# Self-Test: A Nanobody on the Helices of N-formylglutamate Amidohydrolase

The target is N-formylglutamate amidohydrolase from Burkholderiales, possibly a single domain of it.

Target sequence: EIDTTMIEGEWPLPVTTDQVVLQKVRLGKGLIWKFTDEGVPIYARQLPAAELLQRIERCWKPYHAAVERAIDGAHARHGYSIHINCHSMPSVAASHATLHPGLVHADFVIGDRDGSTASPALSERICAFLRERGYSVDYNHPYKGVELVRRYGKPAEHRHSIQIEINRKLYMNEQTLDLDQAGYLRLTTDLKVLVEQLMATDPRTL

Starting design, a nanobody numbered sequentially along the chain shown: DVQLVESGGGLVQPGGSLRLSCAASESISSVLYNAWYRQGPGEQRELVAVILASGWTNYADSVKGRFTISRDNAKNMVYLLMSNLRPEDTAVYYCNRDRKEPWGQGTQVTVSS

Computed backbone of the complex, before any changes:
């Protein structure tokens, strides 16, 4: 959702009254992020409402239309769809994090909003694969999945949406921001194998 | 256990080419991926190239565009074609199936004028 304190002019679209979303907006974590995870301002100025509306029309809407077409196409062809929403997270949650500031993160966090956006059997298969590869994996803690998985995850319709949060330490030095070439190659290989296994998985048979 | 035997190393001038071979005692089509690693003097063993059962490949940045991994399932062979070799490519090269023990003896590649 949009933090209206960052907008010049009148905001013509509804804003939320959801208290968890409002807390994220107050921390600069709404639709347009105000601050980095380290608390550094991202923008030097307030943004005009017309600029934000153009970003919605040019970026947000086409993105969601494309995701929806892909999901609907897969579902039409196979009778099910599997949508993976990929995120990264720092190795330690920031001091101003919404939920668990200072938490030392696992290598991965798998989120299906407590089984509401994907069947738990599918989520468990992902967790099991990553654990077999030697990664630490938490499930729905501290992250359960954001708007994308809530929006598109409908397991009763065989439309599964799962969020995978990837610890940045697996592929980068978080202080220097340099890529860890060896970690990156290992991680991308393991993730490619996971994706190929998921493409061969019919969740209706789990 | 699977036996992996590396061969094809040698001494080559900078800019030269070599083709490494890895012979496996069991089918390579049943594993998640095959990979080449290398270890320079006093260094840790590093992943260089990977090929999945699907044919998907990836490479360390330092060798992209110069090295090509391939495999022949019928012969149980994995290859690494190395071109435009540089002195920093000097290492013992190993093939493996996802870092599993045991490792072979490797094959030495030395790039020197």

Every structure here is a computed model, so read each effect on binding as a prediction and not as a measurement.

## CDR2 and CDR3 against the helices

V50 and W56 both sit in the binder's CDR2. Are V50Y and W56E, made together in the starting design, tolerated without loss of affinity?

Result: No, a large loss of affinity is predicted, and the parent sequence stays as it is. In the parent, V50 lies against the target's T189, while W56 covers T189 and K192. With both mutations, the model offers no trustworthy placement, so there are no new contacts to read. Exchanging a broad aromatic ring for a small acid probably costs contact surface, but the two mutations are not separated here.

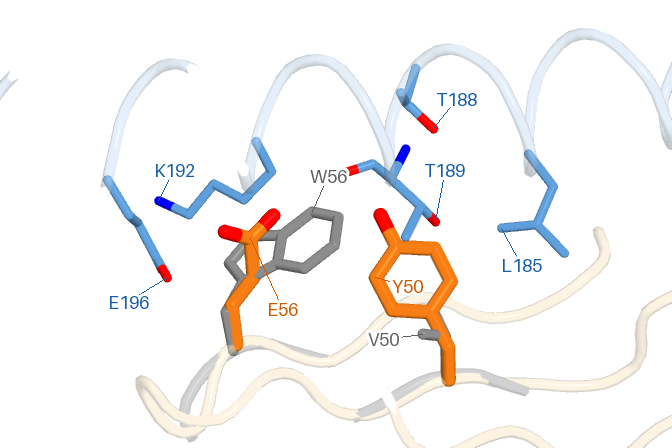
Close-up of W56E and V50Y, with the variant laid onto the earlier design's pose: old side chains gray, new ones orange, and target residues L185, T188, T189, K192 and E196 blue. Dashes in these pictures mark polar contacts in a single prediction; the text follows the consensus of the predictions, so the two can differ.

V50 is in CDR2 and D98 is in CDR3. Rank the design carrying V50L and D98Q against the parent sequence: which binds the target more strongly?

Result: The parent sequence, by a wide predicted margin, and it is kept. There, V50 touches the target's T189 and D98 forms a salt bridge with the target's R133. Q98 has no charge, so it cannot keep that salt bridge, which may contribute to the loss. The variant's binding pose is unreliable, though, and the share due to V50L is unknown.

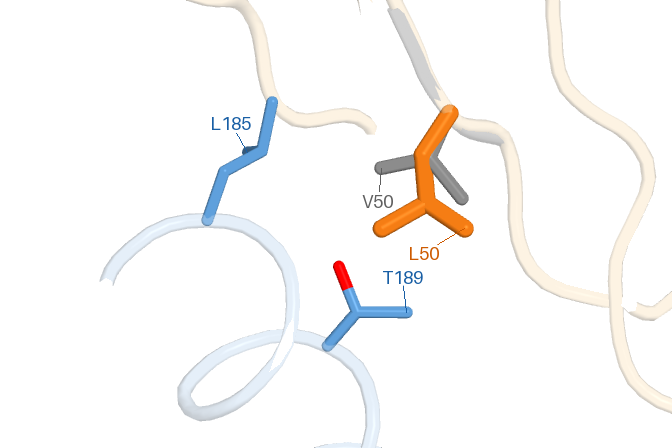
Close-up of V50L, with the variant laid onto the earlier design's pose and target residues L185 and T189 drawn.

R99 is in CDR3. Is it true that R99W would leave binding to the target unaffected?

Result: No, binding is predicted to improve, and R99W is carried into the new parent sequence. Before the change, R99 lies against the target's R186, with the target's R133 also close by. W99 lies against R186 and T189 and hydrogen-bonds to the target's D190. Nearby, the binder's Y33 also gains a hydrogen bond to D190, and L47 reaches R186, while L32 loses its contact with V193. A likely reason is that the mutation removes a positive charge from beside two target arginines and puts an aromatic surface there instead.

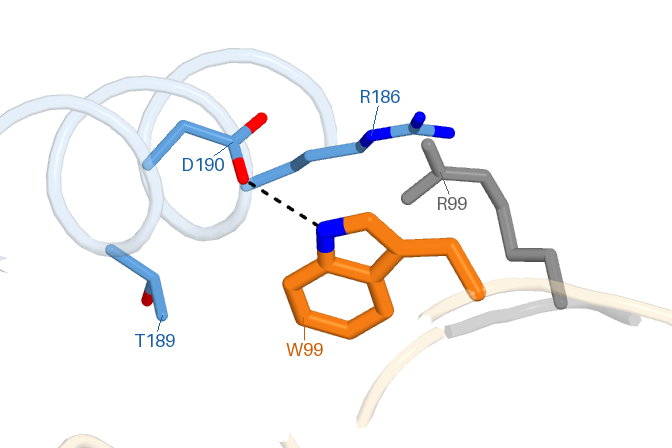
Close-up of R99W, with the old binder laid onto the new pose and target residues R186, T189 and D190 drawn.

## The CDR2 surface

N58 is in CDR2. Is binding to the target worse or better with N58R?

Result: Much worse, according to the prediction, so N58 stays. N58 rests on the target's L185 and hydrogen-bonds to the target's T188, and R58 keeps both contacts. The losses are next door: the binder's Y33 no longer touches the target's D190 and V193, and L47 leaves R186. The long, charged side chain may disturb how its neighbours settle, although the contacts alone hardly account for so large a drop.

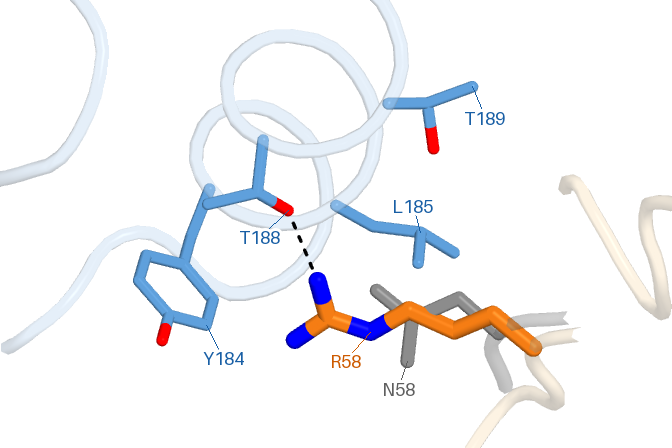
Close-up of N58R, with target residues Y184, L185, T188 and T189 drawn.

Characterise the effect of W56K, also in CDR2, on binding to the target.

Result: Unfavourable: binding is predicted to suffer badly, and W56 is retained. W56 spans the target's T189 and K192, but no dependable pose emerges for the variant. K56 lacks the aromatic ring and would bring a positive charge towards the target's K192, a plausible source of repulsion.

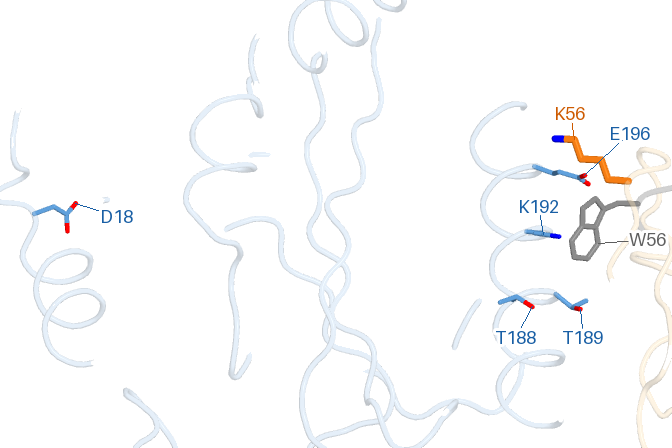
Close-up of W56K, with target residues D18, T188, T189, K192 and E196 drawn.

S54 and N58 are both in CDR2. Claim: the design with S54I and N58R is a better binder than the parent sequence. Agree or disagree?

Result: Disagree; it is predicted to bind much worse, and neither mutation is kept. In the parent, S54 hydrogen-bonds to the target's E196, and N58 contacts L185 and T188. I54 has no polar side-chain group with which to replace the hydrogen bond to E196. Still, N58R on its own already brings a large predicted loss, so this pair cannot show how much S54I adds. The variant's modelled placement is too uncertain to help.

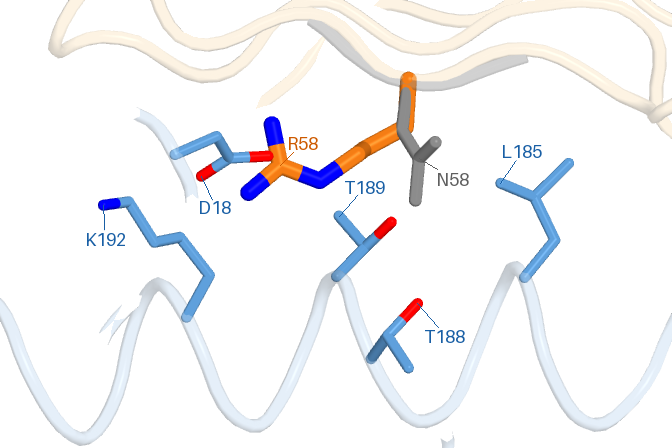
Close-up of N58R, with the variant laid onto the earlier design's pose and target residues D18, L185, T188, T189 and K192 drawn.

L52 is another CDR2 residue. Is L52M tolerated without loss of affinity?

Result: No, a large loss is predicted, and L52 remains in the parent sequence. L52 touches the target's T189, K192 and V193. The outcome is a surprise on chemistry alone, because M is also hydrophobic and of similar size, and the model gives no clear pose to explain it. One possibility is that the position depends on the shape of the side chain as well as its greasiness.

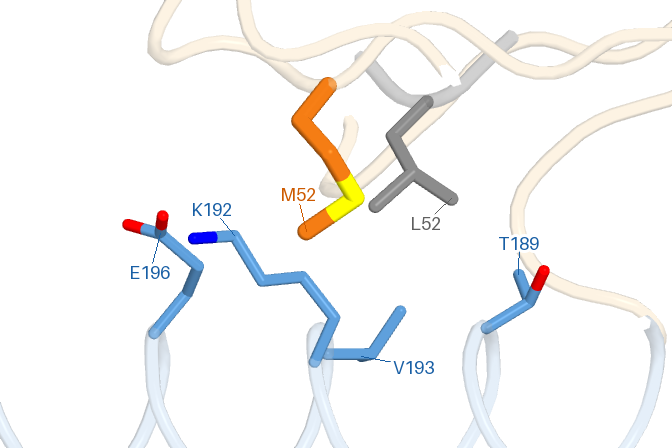
Close-up of L52M, with target residues T189, K192, V193 and E196 drawn.

## CDR1 position 33, with a CDR2 neighbour

Y33 is in CDR1 and S54 is in CDR2. Rank the design carrying Y33E and S54D against the parent sequence: which binds the target more strongly?

Result: The parent sequence is predicted to be far stronger, so both residues stay. Y33 hydrogen-bonds to the target's R133 and D190 and also touches T189 and V193. E33 forms a salt bridge with R133 but gives up the other contacts. S54 hydrogen-bonds to the target's E196; D54 pairs with the target's K192 instead, yet sits near the like-charged E196. The binder's W99 also leaves R186, T189 and D190 for R133, while K100 gains a salt bridge with E132. The new charge pairs apparently do not repay the lost aromatic contacts, though the two mutations cannot be judged apart.

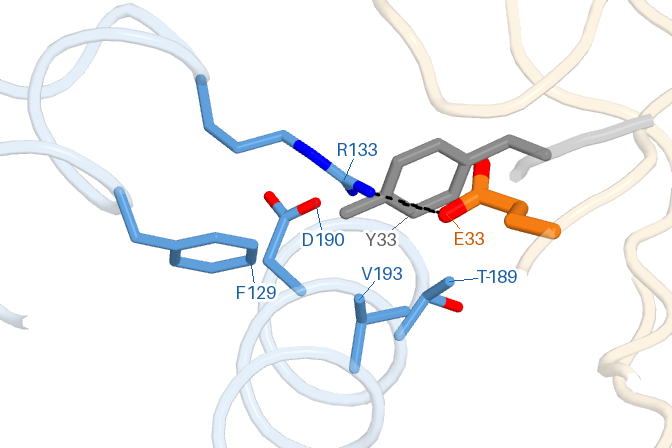
Close-up of Y33E, with target residues F129, R133, T189, D190 and V193 drawn.

Is it true that Y33D alone would leave binding to the target unaffected?

Result: No, binding is predicted to drop, and Y33 is kept. D33 makes a salt bridge with the target's R133 and still touches V193, but it loses T189 and places its negative charge near the target's D190. Elsewhere, the binder's N58 loses its hydrogen bond to T188, and W99 shifts from R186 to R133, while L32 gains contact with V193. Repulsion from D190 and the missing aromatic ring together offer a reasonable explanation.

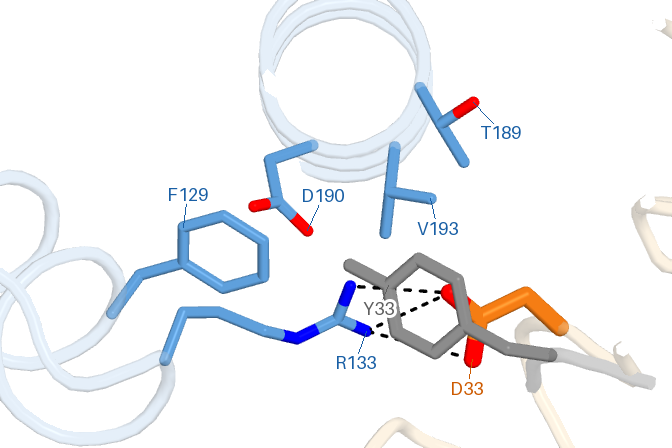
Close-up of Y33D, with target residues F129, R133, T189, D190 and V193 drawn.

## CDR2 positions 52 and 56

Is binding to the target worse or better with L52W and W56E together?

Result: Much worse, by prediction, and the parent sequence is unchanged. In it, L52 touches the target's T189, K192 and V193, and W56 covers T189 and K192. The pair puts a bulky ring at 52 and removes the one at 56, and the two changes may not compensate for each other. With no convincing pose and no separate test of either mutation, the blame cannot be divided.

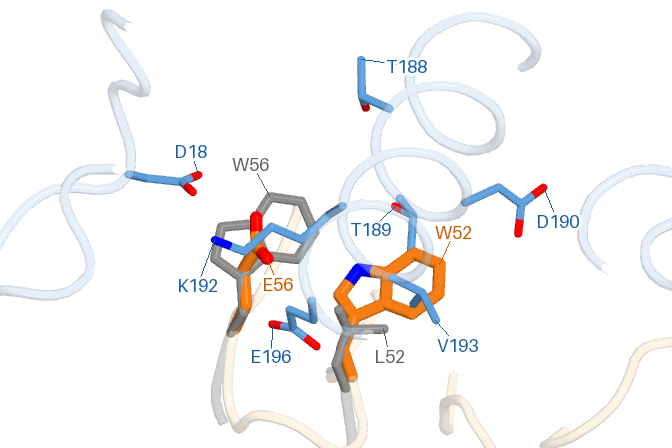
Close-up of L52W and W56E, with the variant laid onto the earlier design's pose and target residues D18, T188, T189, D190, K192, V193 and E196 drawn.

Characterise the effect of W56R on binding to the target.

Result: Unfavourable: a severe loss of binding is predicted, and W56 stays, with its contacts to the target's T189 and K192. The model cannot place the variant with confidence. Like K, R is positively charged and lacks an aromatic ring, so it is expected to suit a site beside K192 poorly.

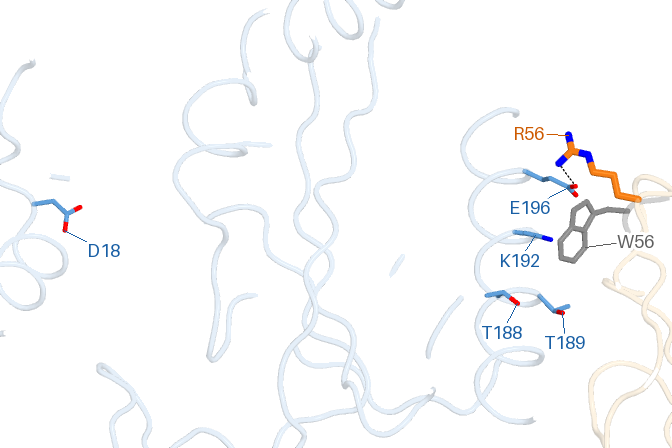
Close-up of W56R, with target residues D18, T188, T189, K192 and E196 drawn.

## CDR1 position 32 and its surroundings

L32 is in CDR1 and N58 is in CDR2. Claim: the design with L32Y and N58L is a better binder than the parent sequence. Agree or disagree?

Result: Agree, it is predicted to bind better, and both mutations are carried forward. L32 makes only slight contact with the target's R133 and Q197, whereas Y32 lies against F129, E132, R133 and V193 and hydrogen-bonds to E132. L58 gives up N58's hydrogen bond to T188 but packs against both T188 and L185. The backbone of the binder's D98 also gains a hydrogen bond to R133. Some contacts go: Y33 with D190, L47 with R186, and W56 with T189. The larger, aromatic Y32 probably helps by filling a thinly used spot, but the gain belongs to the pair.

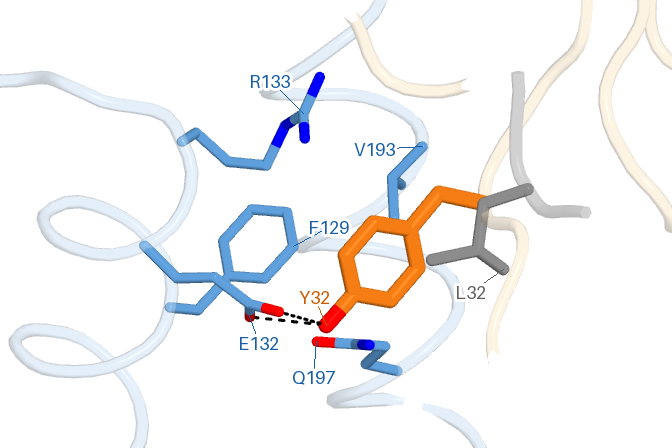
Close-up of L32Y, with target residues F129, E132, R133, V193 and Q197 drawn.

Is Y32R tolerated without loss of affinity?

Result: No, a large loss is predicted, and Y32 remains. R32 forms a salt bridge with the target's E132, but it sits near the like-charged R133 and no longer packs against F129 or V193. The D98 backbone hydrogen bond to R133 also disappears. Repulsion from R133 probably outweighs the attraction to E132.

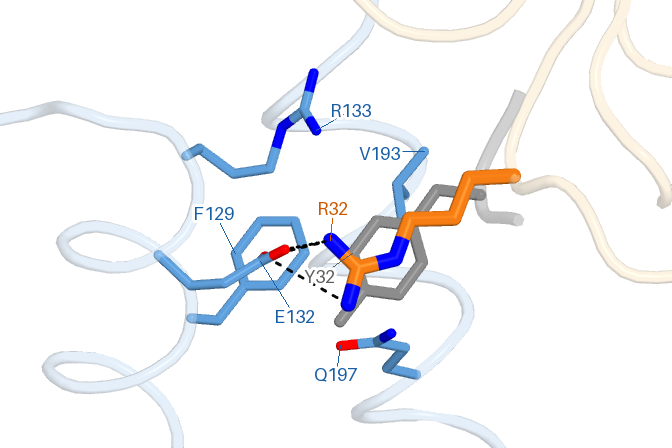
Close-up of Y32R, with target residues F129, E132, R133, V193 and Q197 drawn.

Rank L52A, in CDR2, against the parent sequence: which binds the target more strongly?

Result: The parent sequence, with a large predicted advantage, so L52 is kept. It now contacts the target's K192 and V193. A is much smaller than L and probably leaves part of this contact unfilled. The variant's pose is not reliable enough to show what replaces it.

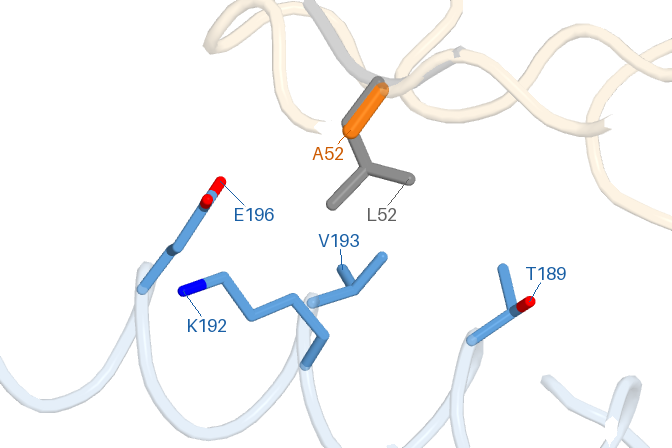
Close-up of L52A, with the variant laid onto the earlier design's pose and target residues T189, K192, V193 and E196 drawn.

Y32 is in CDR1 and D98 is in CDR3. Is it true that Y32L and D98N together would leave binding to the target unaffected?

Result: No, binding is predicted to drop, and neither mutation is adopted. L32 keeps only the contact with the target's V193, losing F129, E132 and R133 along with the hydrogen bond to E132. D98 uses its backbone to hydrogen-bond to R133, while N98 is left with the faintest contact there. The smaller, non-aromatic L32 plausibly accounts for some of the loss, but D98N may contribute too.

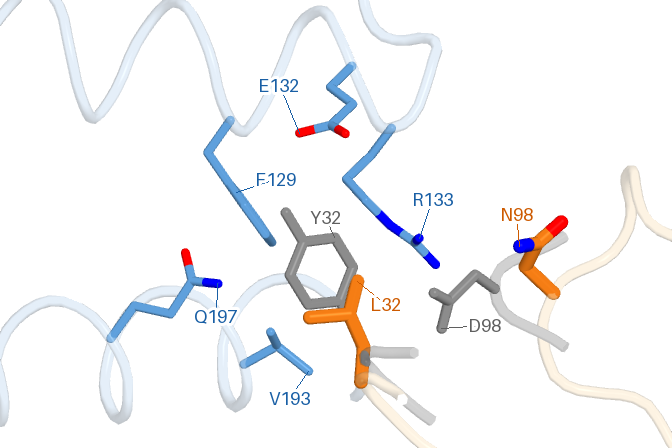
Close-up of Y32L and D98N, with target residues F129, E132, R133, V193 and Q197 drawn.

Is binding to the target worse or better with Y32R and D98N together?

Result: Much worse, the prediction says, and the parent sequence stands. R32 again pairs with the target's E132 while crowding the like-charged R133, and N98 scarcely meets R133. Since Y32R alone already brings a large predicted loss, the damage may come mostly from that charge, and the effect of D98N stays unresolved.

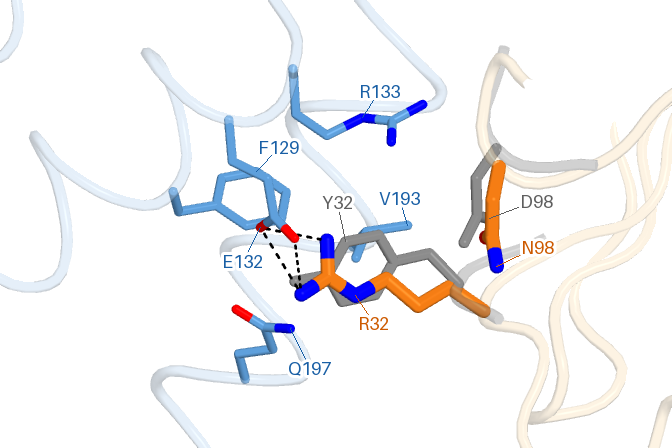
Close-up of Y32R and D98N, with target residues F129, E132, R133, V193 and Q197 drawn.

## CDR1 position 33 and CDR3 position 99

Characterise the effect of Y33F and W99F together on binding to the target.

Result: Favourable: binding is predicted to improve, and both mutations enter the parent sequence. Y33 hydrogen-bonds to the target's R133 and touches T189; F33 loses the hydrogen bond but packs against R133, T189 and V193. W99 lies against R186, and F99 keeps that contact and adds T189. Both positions remain aromatic, and the smaller ring at 99 may simply fit better. Which mutation matters more is not known.

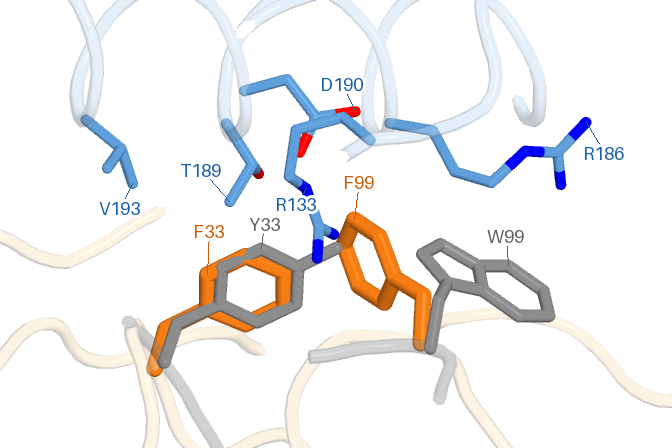
Close-up of Y33F and W99F, with target residues R133, R186, T189, D190 and V193 drawn.

Claim: the F33M design is a better binder than the parent sequence. Agree or disagree?

Result: Disagree; it is predicted to bind much worse, and F33 is kept. F33 packs against the target's R133, T189 and V193, while M33 retains only a marginal contact with T189. The binder's Y32 also loses its packing and hydrogen bond with E132, despite a new K100 salt bridge to E132 and a W56 contact with T189. M is hydrophobic but not aromatic, which suggests that the ring matters here.

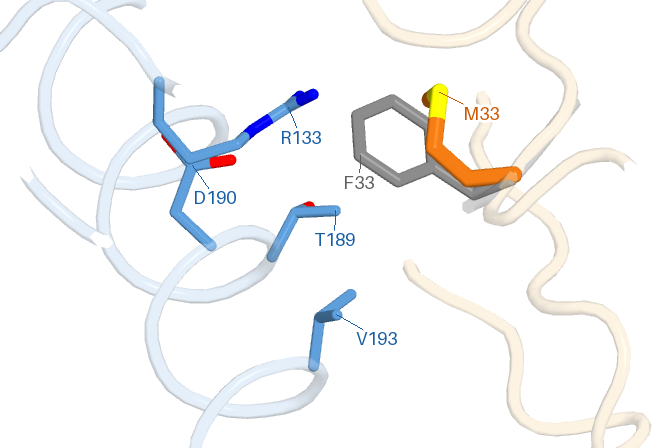
Close-up of F33M, with target residues R133, T189, D190 and V193 drawn.

## The best design overall

The best design is the parent sequence that carries Y33F and W99F. Relative to the start it has L32Y, Y33F, N58L and F in place of R99. It is predicted to bind far better than the starting design, and its interface is modelled with confidence.

Final sequence: DVQLVESGGGLVQPGGSLRLSCAASESISSVYFNAWYRQGPGEQRELVAVILASGWTLYADSVKGRFTISRDNAKNMVYLLMSNLRPEDTAVYYCNRDFKEPWGQGTQVTVSS

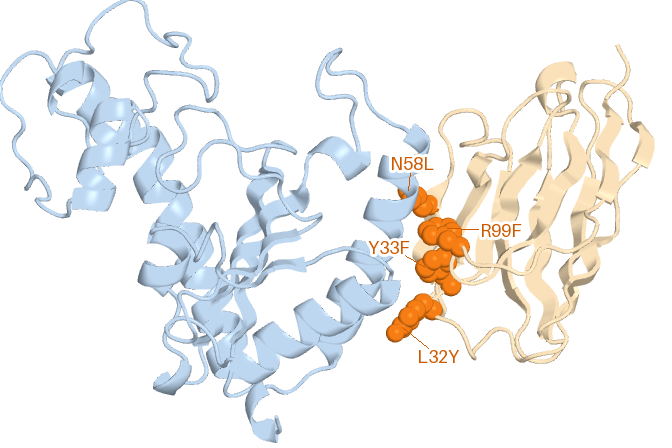
The whole final complex, with the target pale blue, the binder pale orange, and the side chains that differ from the start shown as orange spheres.

## What this target wants from a binder

The predictions favor a largely hydrophobic and aromatic surface against the target's helices, with a few polar contacts alongside.

In CDR1, position 32 favors Y, which reaches the target's F129, E132, R133 and V193; R is strongly disfavored there. Position 33 favors an aromatic residue. D and M are predicted to weaken binding, and E does so in company with S54D.

In CDR2, L52 and W56 look least replaceable. L52 loses heavily to both M and A, and W56 to both K and R. V50 is best left alone, though its mutations are tested only in pairs. Position 58 accepts L alongside L32Y but not R. S54 keeps a hydrogen bond to the target's E196, and its replacements are never tested alone.

In CDR3, position 99 favors an aromatic side chain over R, beside the target's R186. D98 is worth keeping, with some doubt, because every mutation there comes with another.

The main thing to avoid is added positive charge near the target's R133, R186 and K192. A new salt bridge is no guarantee of a gain: those formed by D33 and R32 both accompany predicted losses.